Q: The target is a periplasmic heavy metal sensor from Acidobacteriaceae. Its site mixes greasy helical surfaces, polar and positively charged side chains, and a glycine-rich loop. How does a nanobody suit all three?

A: Comparing variants offers clues. Every structure and outcome here is a computed prediction, with no laboratory measurement behind it.

Q: Numbering runs sequentially along each chain, without an antibody scheme.

Target: MTGNSTASGSSSGSGVQFGPPRRWWDDKSAMKTVGISSEQKKNMDAIFDANKPAILSSYQSFLKEQSKLSAISKNSQADKASLFAQIDAVNQARASLQKTVAQMYLEIRQVMSSQQIEKLEKLQ

Starting binder and current lead: DVQLVESGGGSVQAGGSLRLSCAASGRTRNVNAMAWFRQAPGKEREFVVAINWLGDTTSYADSVKGRFTISVDNAKDTVYLQMNSLKPEDTAVYYCAALRFDLETLDPKIYWGLGTQVTVSS

This is the structural model for those sequences.
């Protein structure tokens, strides 16, 4: 039970992946296929470590704001101002999360050649 | 398209332990983070713990730090919550959440499980 069935959003089985869903450069098979050097891996590790706190913080904030909006939607006494403010809060948290993920994605790709990026996209 | 199934809930006495599991299925390749939330009767759903997509970075709510431990088995797409030194205040329905990004637009999608009941008695 619960009013927390799935949050709706777009889901596509096609298109270009923006970044690794995992630390793919720790996978020996993926590293070999893409041709990632040990120096590149070291740089990618540093980029990941530098971005982790912001991404996790943004993720927690987004989940929290979504949870609050769900609670308001179940409250028959919720007023318009509270609802609209919470919608705004959710969207601000969403944008922040998108930016922190995009930041890491762009930094990781900057240590790669275009040929390596093409190989990575075929794997993912 | 991500389905989450929680298990491991039940009743225990204060001081006891429980281990919750959350098995993910469907389009799990792009799940970027997992979290546990809980909701006690009459209260808002509250954050318990989150773990990043590699299982190497965690963040705990202050109320559970030192007592709860999250871990992930990426081969099984399953996250676990070990709950030790349980208190009556931990009584709640525990919900698993997964964050997946649309890789073309970076739109985040949240998937929630149906929850599992944890009851801690005197």
């Amino acid at each position: 039970m619960t009013g927390n069935s799935t949050a709706s959003g777009s889901s596509s089985g096609s298109g270009v992946q923006f970044g690794p869903p995992r630390r793919w450069w720790d996978d020996k098979s993926a590293m070999k296929t893409v041709g990632i050097s040990s120096e590149q891996k070291k740089n990618m590790d540093a980029i990941f470590d530098a971005n982790k706190p912001a991404i996790l913080s943004s993720y927690q904030s987004f989940l929290k704001e979504q949870s609050k909006l769900s609670a308001i939607s179940k409250n028959s006494q919720a007023d318009k101002a509270s609802l609209f403010a919470q919608i705004d809060a959710v969207n601000q948290a969403r944008a922040s999360l998108q930016k922190t993920v995009a930041q890491m994605y762009l930094e990781i790709r900057q240590v790669m050649s275009s040929q390596q990026i093409e190989k990575l996209e075929k794997l993912q | 398209d991500v389905q989450l199934v929680e298990s491991g809930g039940g009743s225990v006495q204060a001081g006891g332990s429980l281990r919750l599991s959350c098995a993910a299925s469907g389009r799990t390749r792009n799940v970027n983070a997992m979290a546990w939330f809980r909701q006690a009767p009459g209260k808002e759903r509250e954050f318990v713990v989150a773990i990043n997509w590699l299982g190497d970075t965690t963040s705990y709510a202050d109320s559970v730090k030192g007592r709860f431990t999250i871990s992930v088995d990426n081969a099984k797409d399953t996250v676990y919550l070990q709950m030790n030194s349980l208190k009556p205040e931990d009584t709640a329905v525990y919900y698993c959440a997964a964050l997946r990004f649309d890789l073309e637009t970076l739109d985040p999608k949240i998937y929630w499980g149906l929850g599992t009941q944890v009851t801690v008695s005197s």

The first variant changes binder Thr57 to Trp and Pro108 to Val. In CDR2, Thr57 rests on target Leu56; in CDR3, Pro108 nestles against target Phe62, Arg94, Leu97 and Gln98. How would affinity compare?

A: Predicted affinity is lower, and no reliable pose emerges. Tryptophan may be too bulky, or the loop may need proline's rigidity.

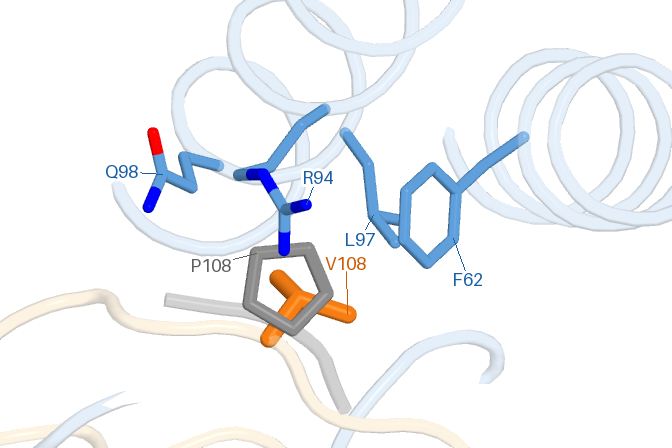
Pro108 to Val near target Phe62, Arg94, Leu97 and Gln98, with the old side chain gray, the new orange and target residues blue. In every panel, a dashed line is a polar contact in that particular model; some don't hold up in repeat predictions, and the text doesn't count them.

Q: How do Asp56 to Ile and Pro108 to Leu alter recognition? Binder Asp56, in CDR2, forms a salt bridge with target Lys52.

A: Predicted recognition worsens, again without a dependable pose. Isoleucine cannot pair with a charge, but the missing proline is also a suspect.

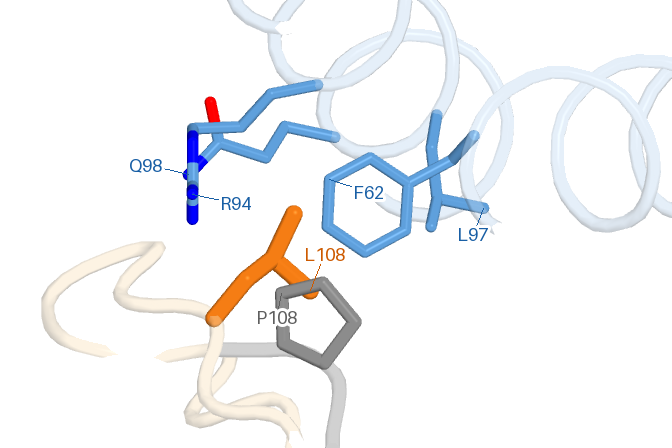
Pro108 to Leu near target Phe62, Arg94, Leu97 and Gln98.

Q: Good or bad for binding: Thr105 to Ser? This CDR3 residue only grazes target Phe18 and Gln98.

A: Neither, as predicted. The pose shifts and serine makes no lasting contact, so threonine's methyl probably contributes little.

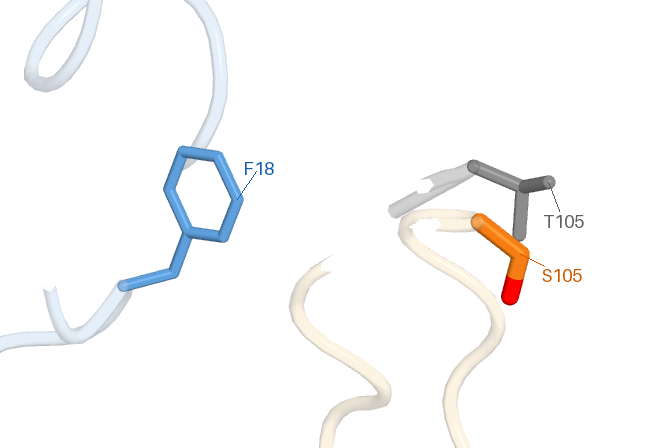
Thr105 to Ser near target Phe18.

Q: What happens to affinity with Thr105 to Gln and Pro108 to Ile, at those same sites?

A: Expected affinity falls, and the binder's placement is uncertain. Isoleucine is greasy like proline, but lacks the ring that restrains the backbone, which may matter here.

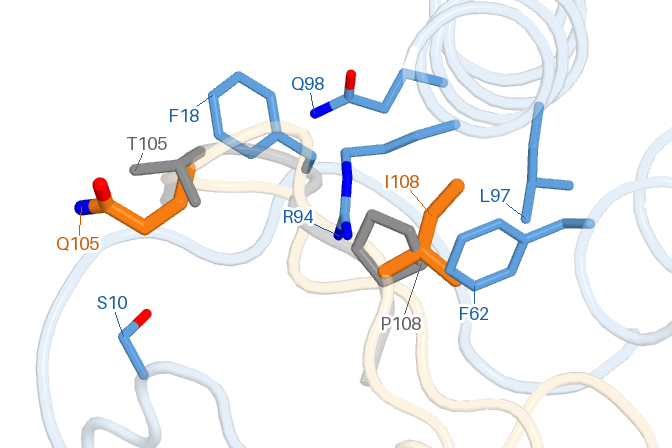
Pro108 to Ile and Thr105 to Gln, laid onto the earlier pose, near target Phe18, Phe62, Arg94 and Leu97.

Q: How do Val31 to Ile and Asn52 to Met affect recognition? Binder Val31, in CDR1, has no steady contact, while Asn52, in CDR2, brushes target Lys52.

A: Modelled recognition improves, making this the current lead. Met52 lies against target Ile55 and Leu56, while Ile31 stays uninvolved. Binder Thr57 now meets target Lys52, which loses its salt bridge to Asp56. Flexible, nonpolar methionine plausibly suits this greasy patch, though neither change is isolated.

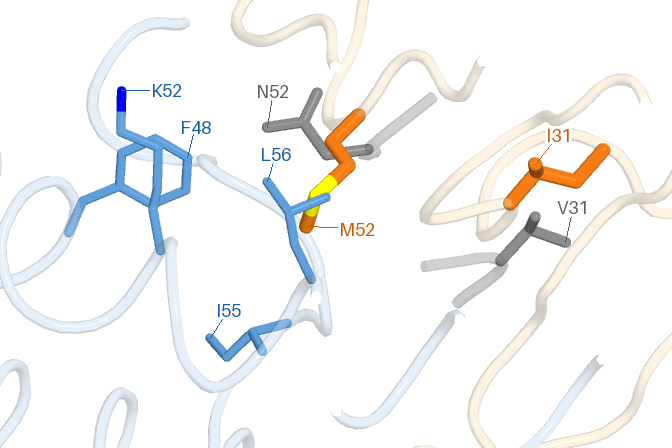
Asn52 to Met and Val31 to Ile, with target Phe48, Lys52, Ile55 and Leu56.

Q: Are Asp56 to Gly and Ile110 to Asp good or bad? Binder Asp56 now pairs with target Arg23, and Ile110, in CDR3, touches target Phe62, Leu63 and Gln66.

A: Good, by prediction, and both enter the current lead. The pose shifts. Gly56 has no steady contact, while Asp110 stays against target Phe62 and hydrogen-bonds to Gln66. Binder Asn32 and Ala97 reach target Tyr59 and Leu63, respectively. The new bond may help, as might glycine's backbone freedom.

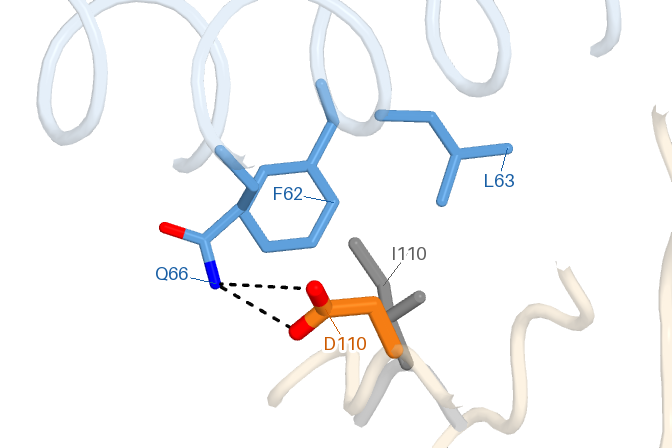
Ile110 to Asp beside target Phe62, Leu63 and Gln66.

Q: Imagine changing only Glu104 to Asn, a CDR3 position with no stable contact. How would affinity compare?

A: Predicted affinity is roughly unchanged, so the current lead stays. Asn104 just skims target Ser14, suggesting that this side chain has little to do.

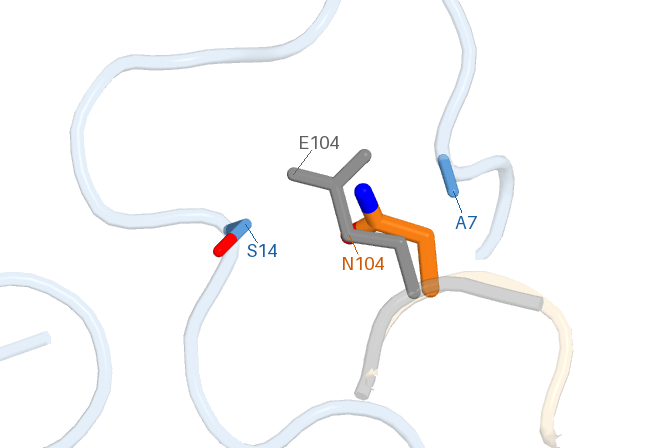
Glu104 to Asn near target Ala7 and Ser14.

Q: What does Arg29 to Asp do to recognition? This CDR1 residue has a backbone hydrogen bond with target Arg22.

A: Predicted recognition improves, and this becomes the current lead. That bond persists, while binder Glu104 gains a backbone bond to target Val16 and Leu106 moves from Phe18 onto Val16. A negative charge probably suits the neighborhood of target Arg22 and Arg23 better than another positive one, although no salt bridge appears.

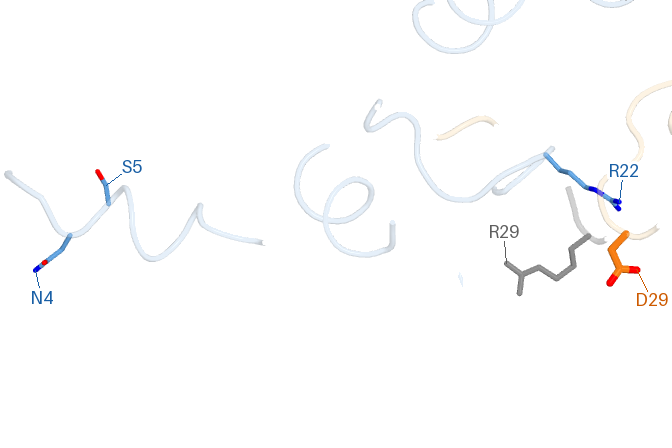
Arg29 to Asp near target Asn4, Ser5 and Arg22.

Q: Good or bad: Asp110 to Val, replacing the residue that touches target Phe62 and bonds to Gln66?

A: Very bad, in the prediction. Valine touches target Phe62, Leu63 and Gln66 but cannot make that hydrogen bond, and the binder's contacts with Val16 vanish. This single change suggests that aspartate's short polar side chain matters more than extra greasy contact.

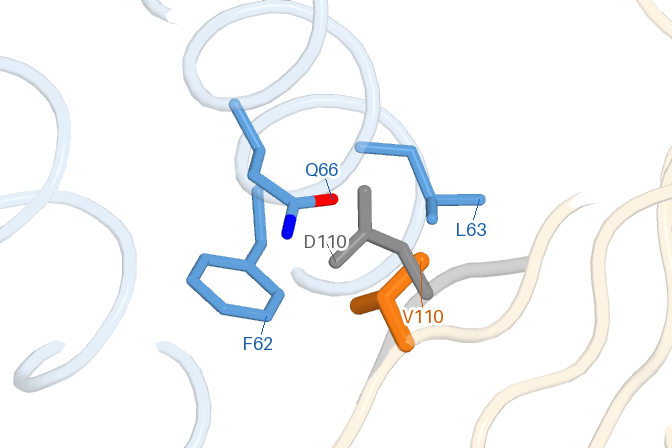
Asp110 to Val beside target Phe62, Leu63 and Gln66.

Q: How would affinity compare with Asn32 to Leu alongside Asp110 to Val? Asn32, in CDR1, leans on target Tyr59.

A: Computed affinity is far lower. Leu32 meets target Val101 instead, Val110 has no contact with Gln66, and binder Leu99 leaves target Phe62 and Leu63. Valine alone could account for the decline, so leucine's effect is unclear.

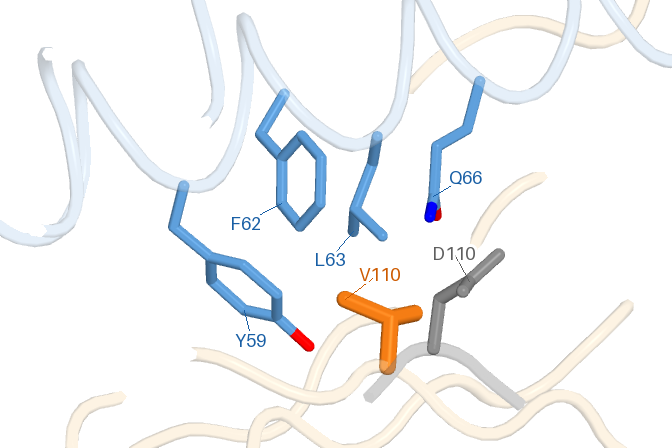
Asp110 to Val with target Tyr59, Phe62, Leu63 and Gln66.

Q: And recognition with Glu104 to Asn plus Asp110 to Val? Glu104 now bonds backbone to backbone with target Val16.

A: Predicted recognition worsens sharply. Asn104 keeps that bond, which needs no particular side chain, while Val110 again lacks the bond to target Gln66. Valine is the likelier cause.

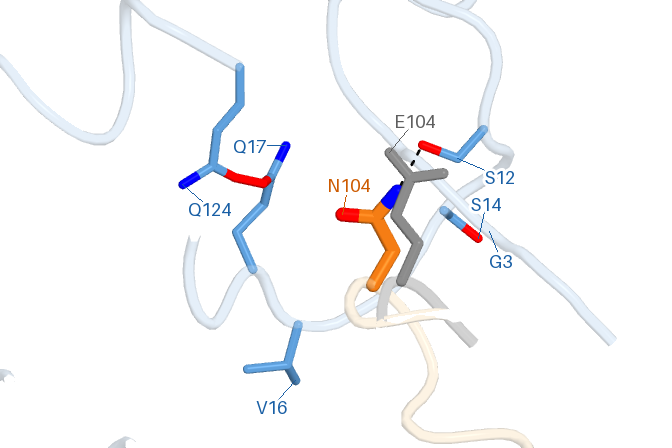
Glu104 to Asn near target Ser14, Val16 and Gln17.

Q: Are Leu106 to Ala and Pro108 to Glu good or bad? In CDR3, Leu106 contacts target Val16 and Gln98, with a backbone bond to the latter; Pro108 sits against target Phe62, Arg94 and Leu97.

A: They are predicted to be very bad, leaving no trustworthy pose. Alanine offers less surface, and glutamate may bring charge too close to nonpolar residues.

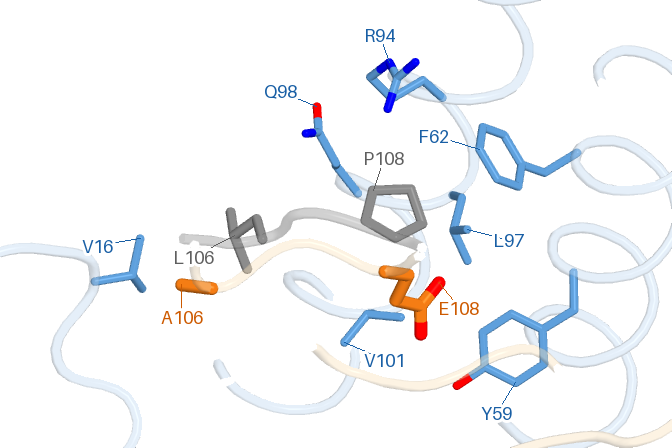
Pro108 to Glu and Leu106 to Ala, laid onto the earlier pose, near target Val16, Phe62, Arg94 and Leu97.

Q: How would affinity compare with Phe101 to Leu and Leu103 to Val, both in CDR3? Phe101 touches target Leu97, Gln98 and Val101; Leu103 touches target Phe18, Pro21 and Tyr105.

A: Expected affinity is comparable, and the current lead stands. Leu101 reaches target Pro21, Tyr59, Leu97 and Val101, while Val103 settles on Pro20. The contacts with target Val16 go, but smaller hydrophobic residues apparently find compensating ones.

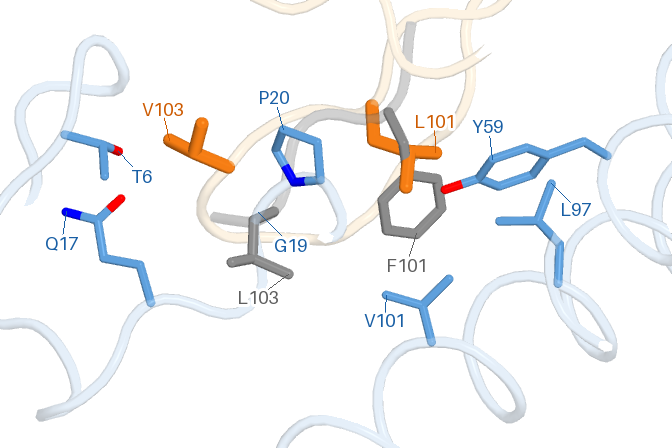
Leu103 to Val and Phe101 to Leu near target Pro20, Tyr59, Leu97 and Val101.

Q: How does recognition respond to Leu106 to Ile with Pro108 to Glu, at the sites facing target Gln98 and Phe62?

A: Modelled recognition is much worse, with no convincing pose. Preserving hydrophobic bulk at 106 brings no rescue, which casts suspicion on glutamate without proving it responsible.

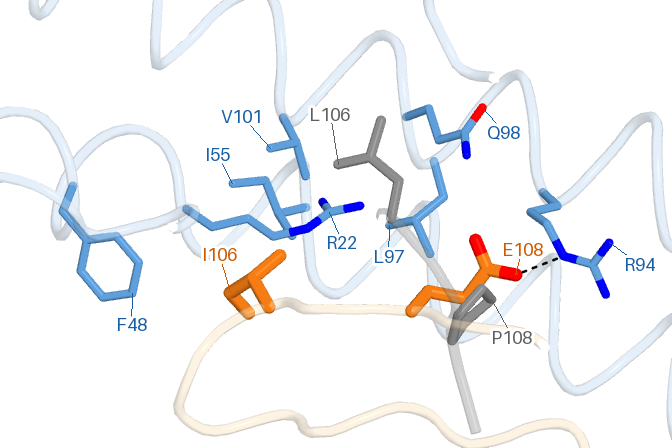
Pro108 to Glu and Leu106 to Ile, with target Arg94, Leu97, Gln98 and Val101.

Q: Good or bad: Leu103 to Gly and Asp110 to Glu, replacing the partners of target Phe18 and Gln66?

A: Bad, according to the prediction. Gly103 only brushes target Gly15, Phe18 and Gly19, whereas Glu110 retains the bond to Gln66. Lost hydrophobic contact or glutamate's extra length could be the cause.

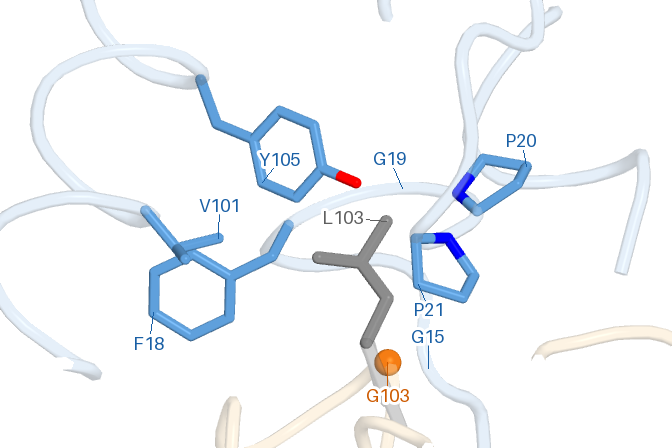
Leu103 to Gly near target Phe18, Pro21 and Tyr105.

Q: What about affinity with Leu54 to Arg and Asp110 to Glu? Leu54, in CDR2, lightly touches target Phe48 and Lys52.

A: Predicted affinity is far lower. Arg54 grazes target Phe48, and Glu110 bonds to Gln66 but leaves Phe62. That bond alone seems insufficient, and arginine may also be unwelcome near the target's positive charges.

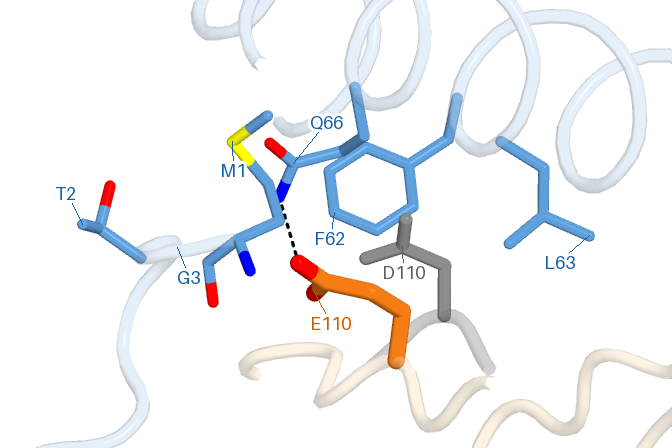
Asp110 to Glu beside target Phe62, Leu63 and Gln66.

Q: How do Met52 to Trp and Asp110 to Phe alter recognition? Binder Met52 now fits among target Phe48, Lys52, Ile55, Leu56 and Tyr59.

A: Predicted recognition worsens greatly, and no pose is reliable. Rigid tryptophan may crowd methionine's niche, and phenylalanine cannot replace aspartate's bond to target Gln66.

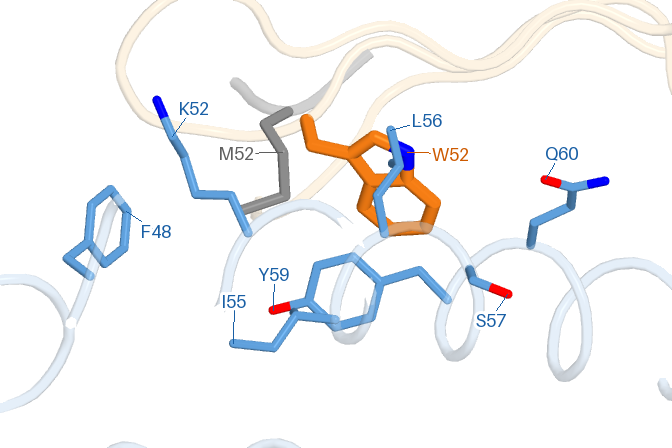
Met52 to Trp, laid onto the earlier pose, among target Phe48, Lys52, Ile55, Leu56 and Tyr59.

Q: Good or bad: Asp29 to Phe and Asn32 to Ile? Asp29 has its backbone bond with target Arg22, and Asn32 rests on target Tyr59.

A: Bad, as modelled. The pose shifts, with Phe29 against target Trp24, Ala30, Leu120 and Gln124, and Ile32 against Trp24 and Val101. Binder Ala50, Ala97 and Leu99 lose helix contacts, so the new greasy patch may draw the binder away from a better fit.

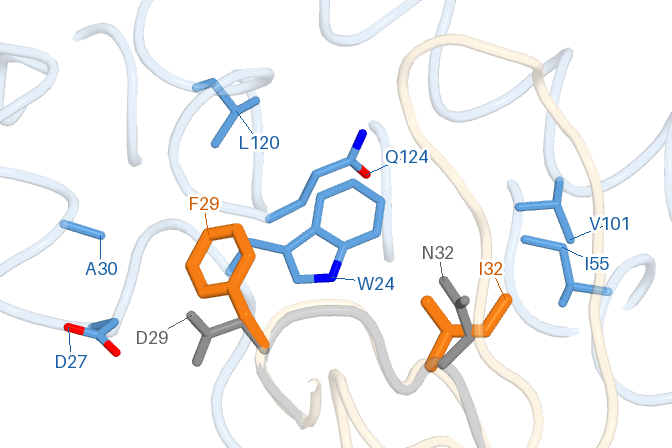
Asp29 to Phe and Asn32 to Ile, with the old binder laid onto the new pose, near target Trp24, Val101, Leu120 and Gln124.

Q: Which design comes out best overall?

A: The one combining Arg29 to Asp, Val31 to Ile, Asn52 to Met, Asp56 to Gly and Ile110 to Asp. It is predicted to bind far better than the start, with moderate confidence in its interface.

Final binder: DVQLVESGGGSVQAGGSLRLSCAASGRTDNINAMAWFRQAPGKEREFVVAIMWLGGTTSYADSVKGRFTISVDNAKDTVYLQMNSLKPEDTAVYYCAALRFDLETLDPKDYWGLGTQVTVSS

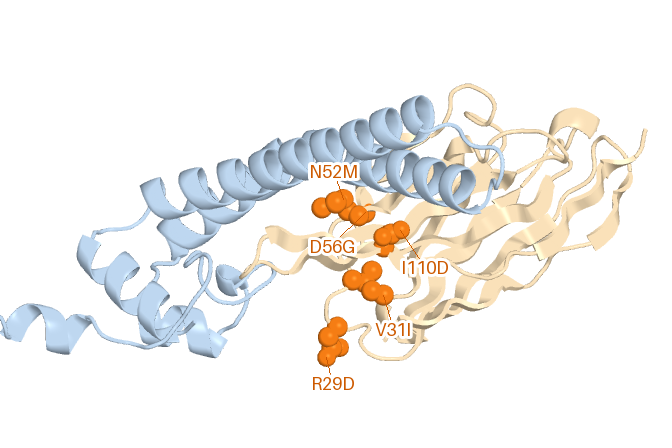
The final complex, with the target pale blue, the binder pale orange and side chains that differ from the start as orange spheres.

Q: What does this target want from a binder?

A: The predictions favor flexible, nonpolar Met52 against target Ile55 and Leu56, and a hydrophobic CDR3, with Leu99, Phe101, Leu103 and Leu106 covering the helices and adjoining loop. Positions 101 and 103 tolerate smaller greasy residues together, and 104 and 105 accept modest polar swaps.

They also favor keeping Pro108 against target Phe62, Arg94 and Leu97: every variant lacking it loses a reliable pose, though each carries a second change. The clearest single-change evidence supports aspartate over arginine at 29, near target Arg22, and aspartate over valine at 110, beside target Gln66. Avoid greasy replacements for Asp110, and be wary of glutamate there, bulky rings at 52 and added hydrophobic bulk at 29 and 32.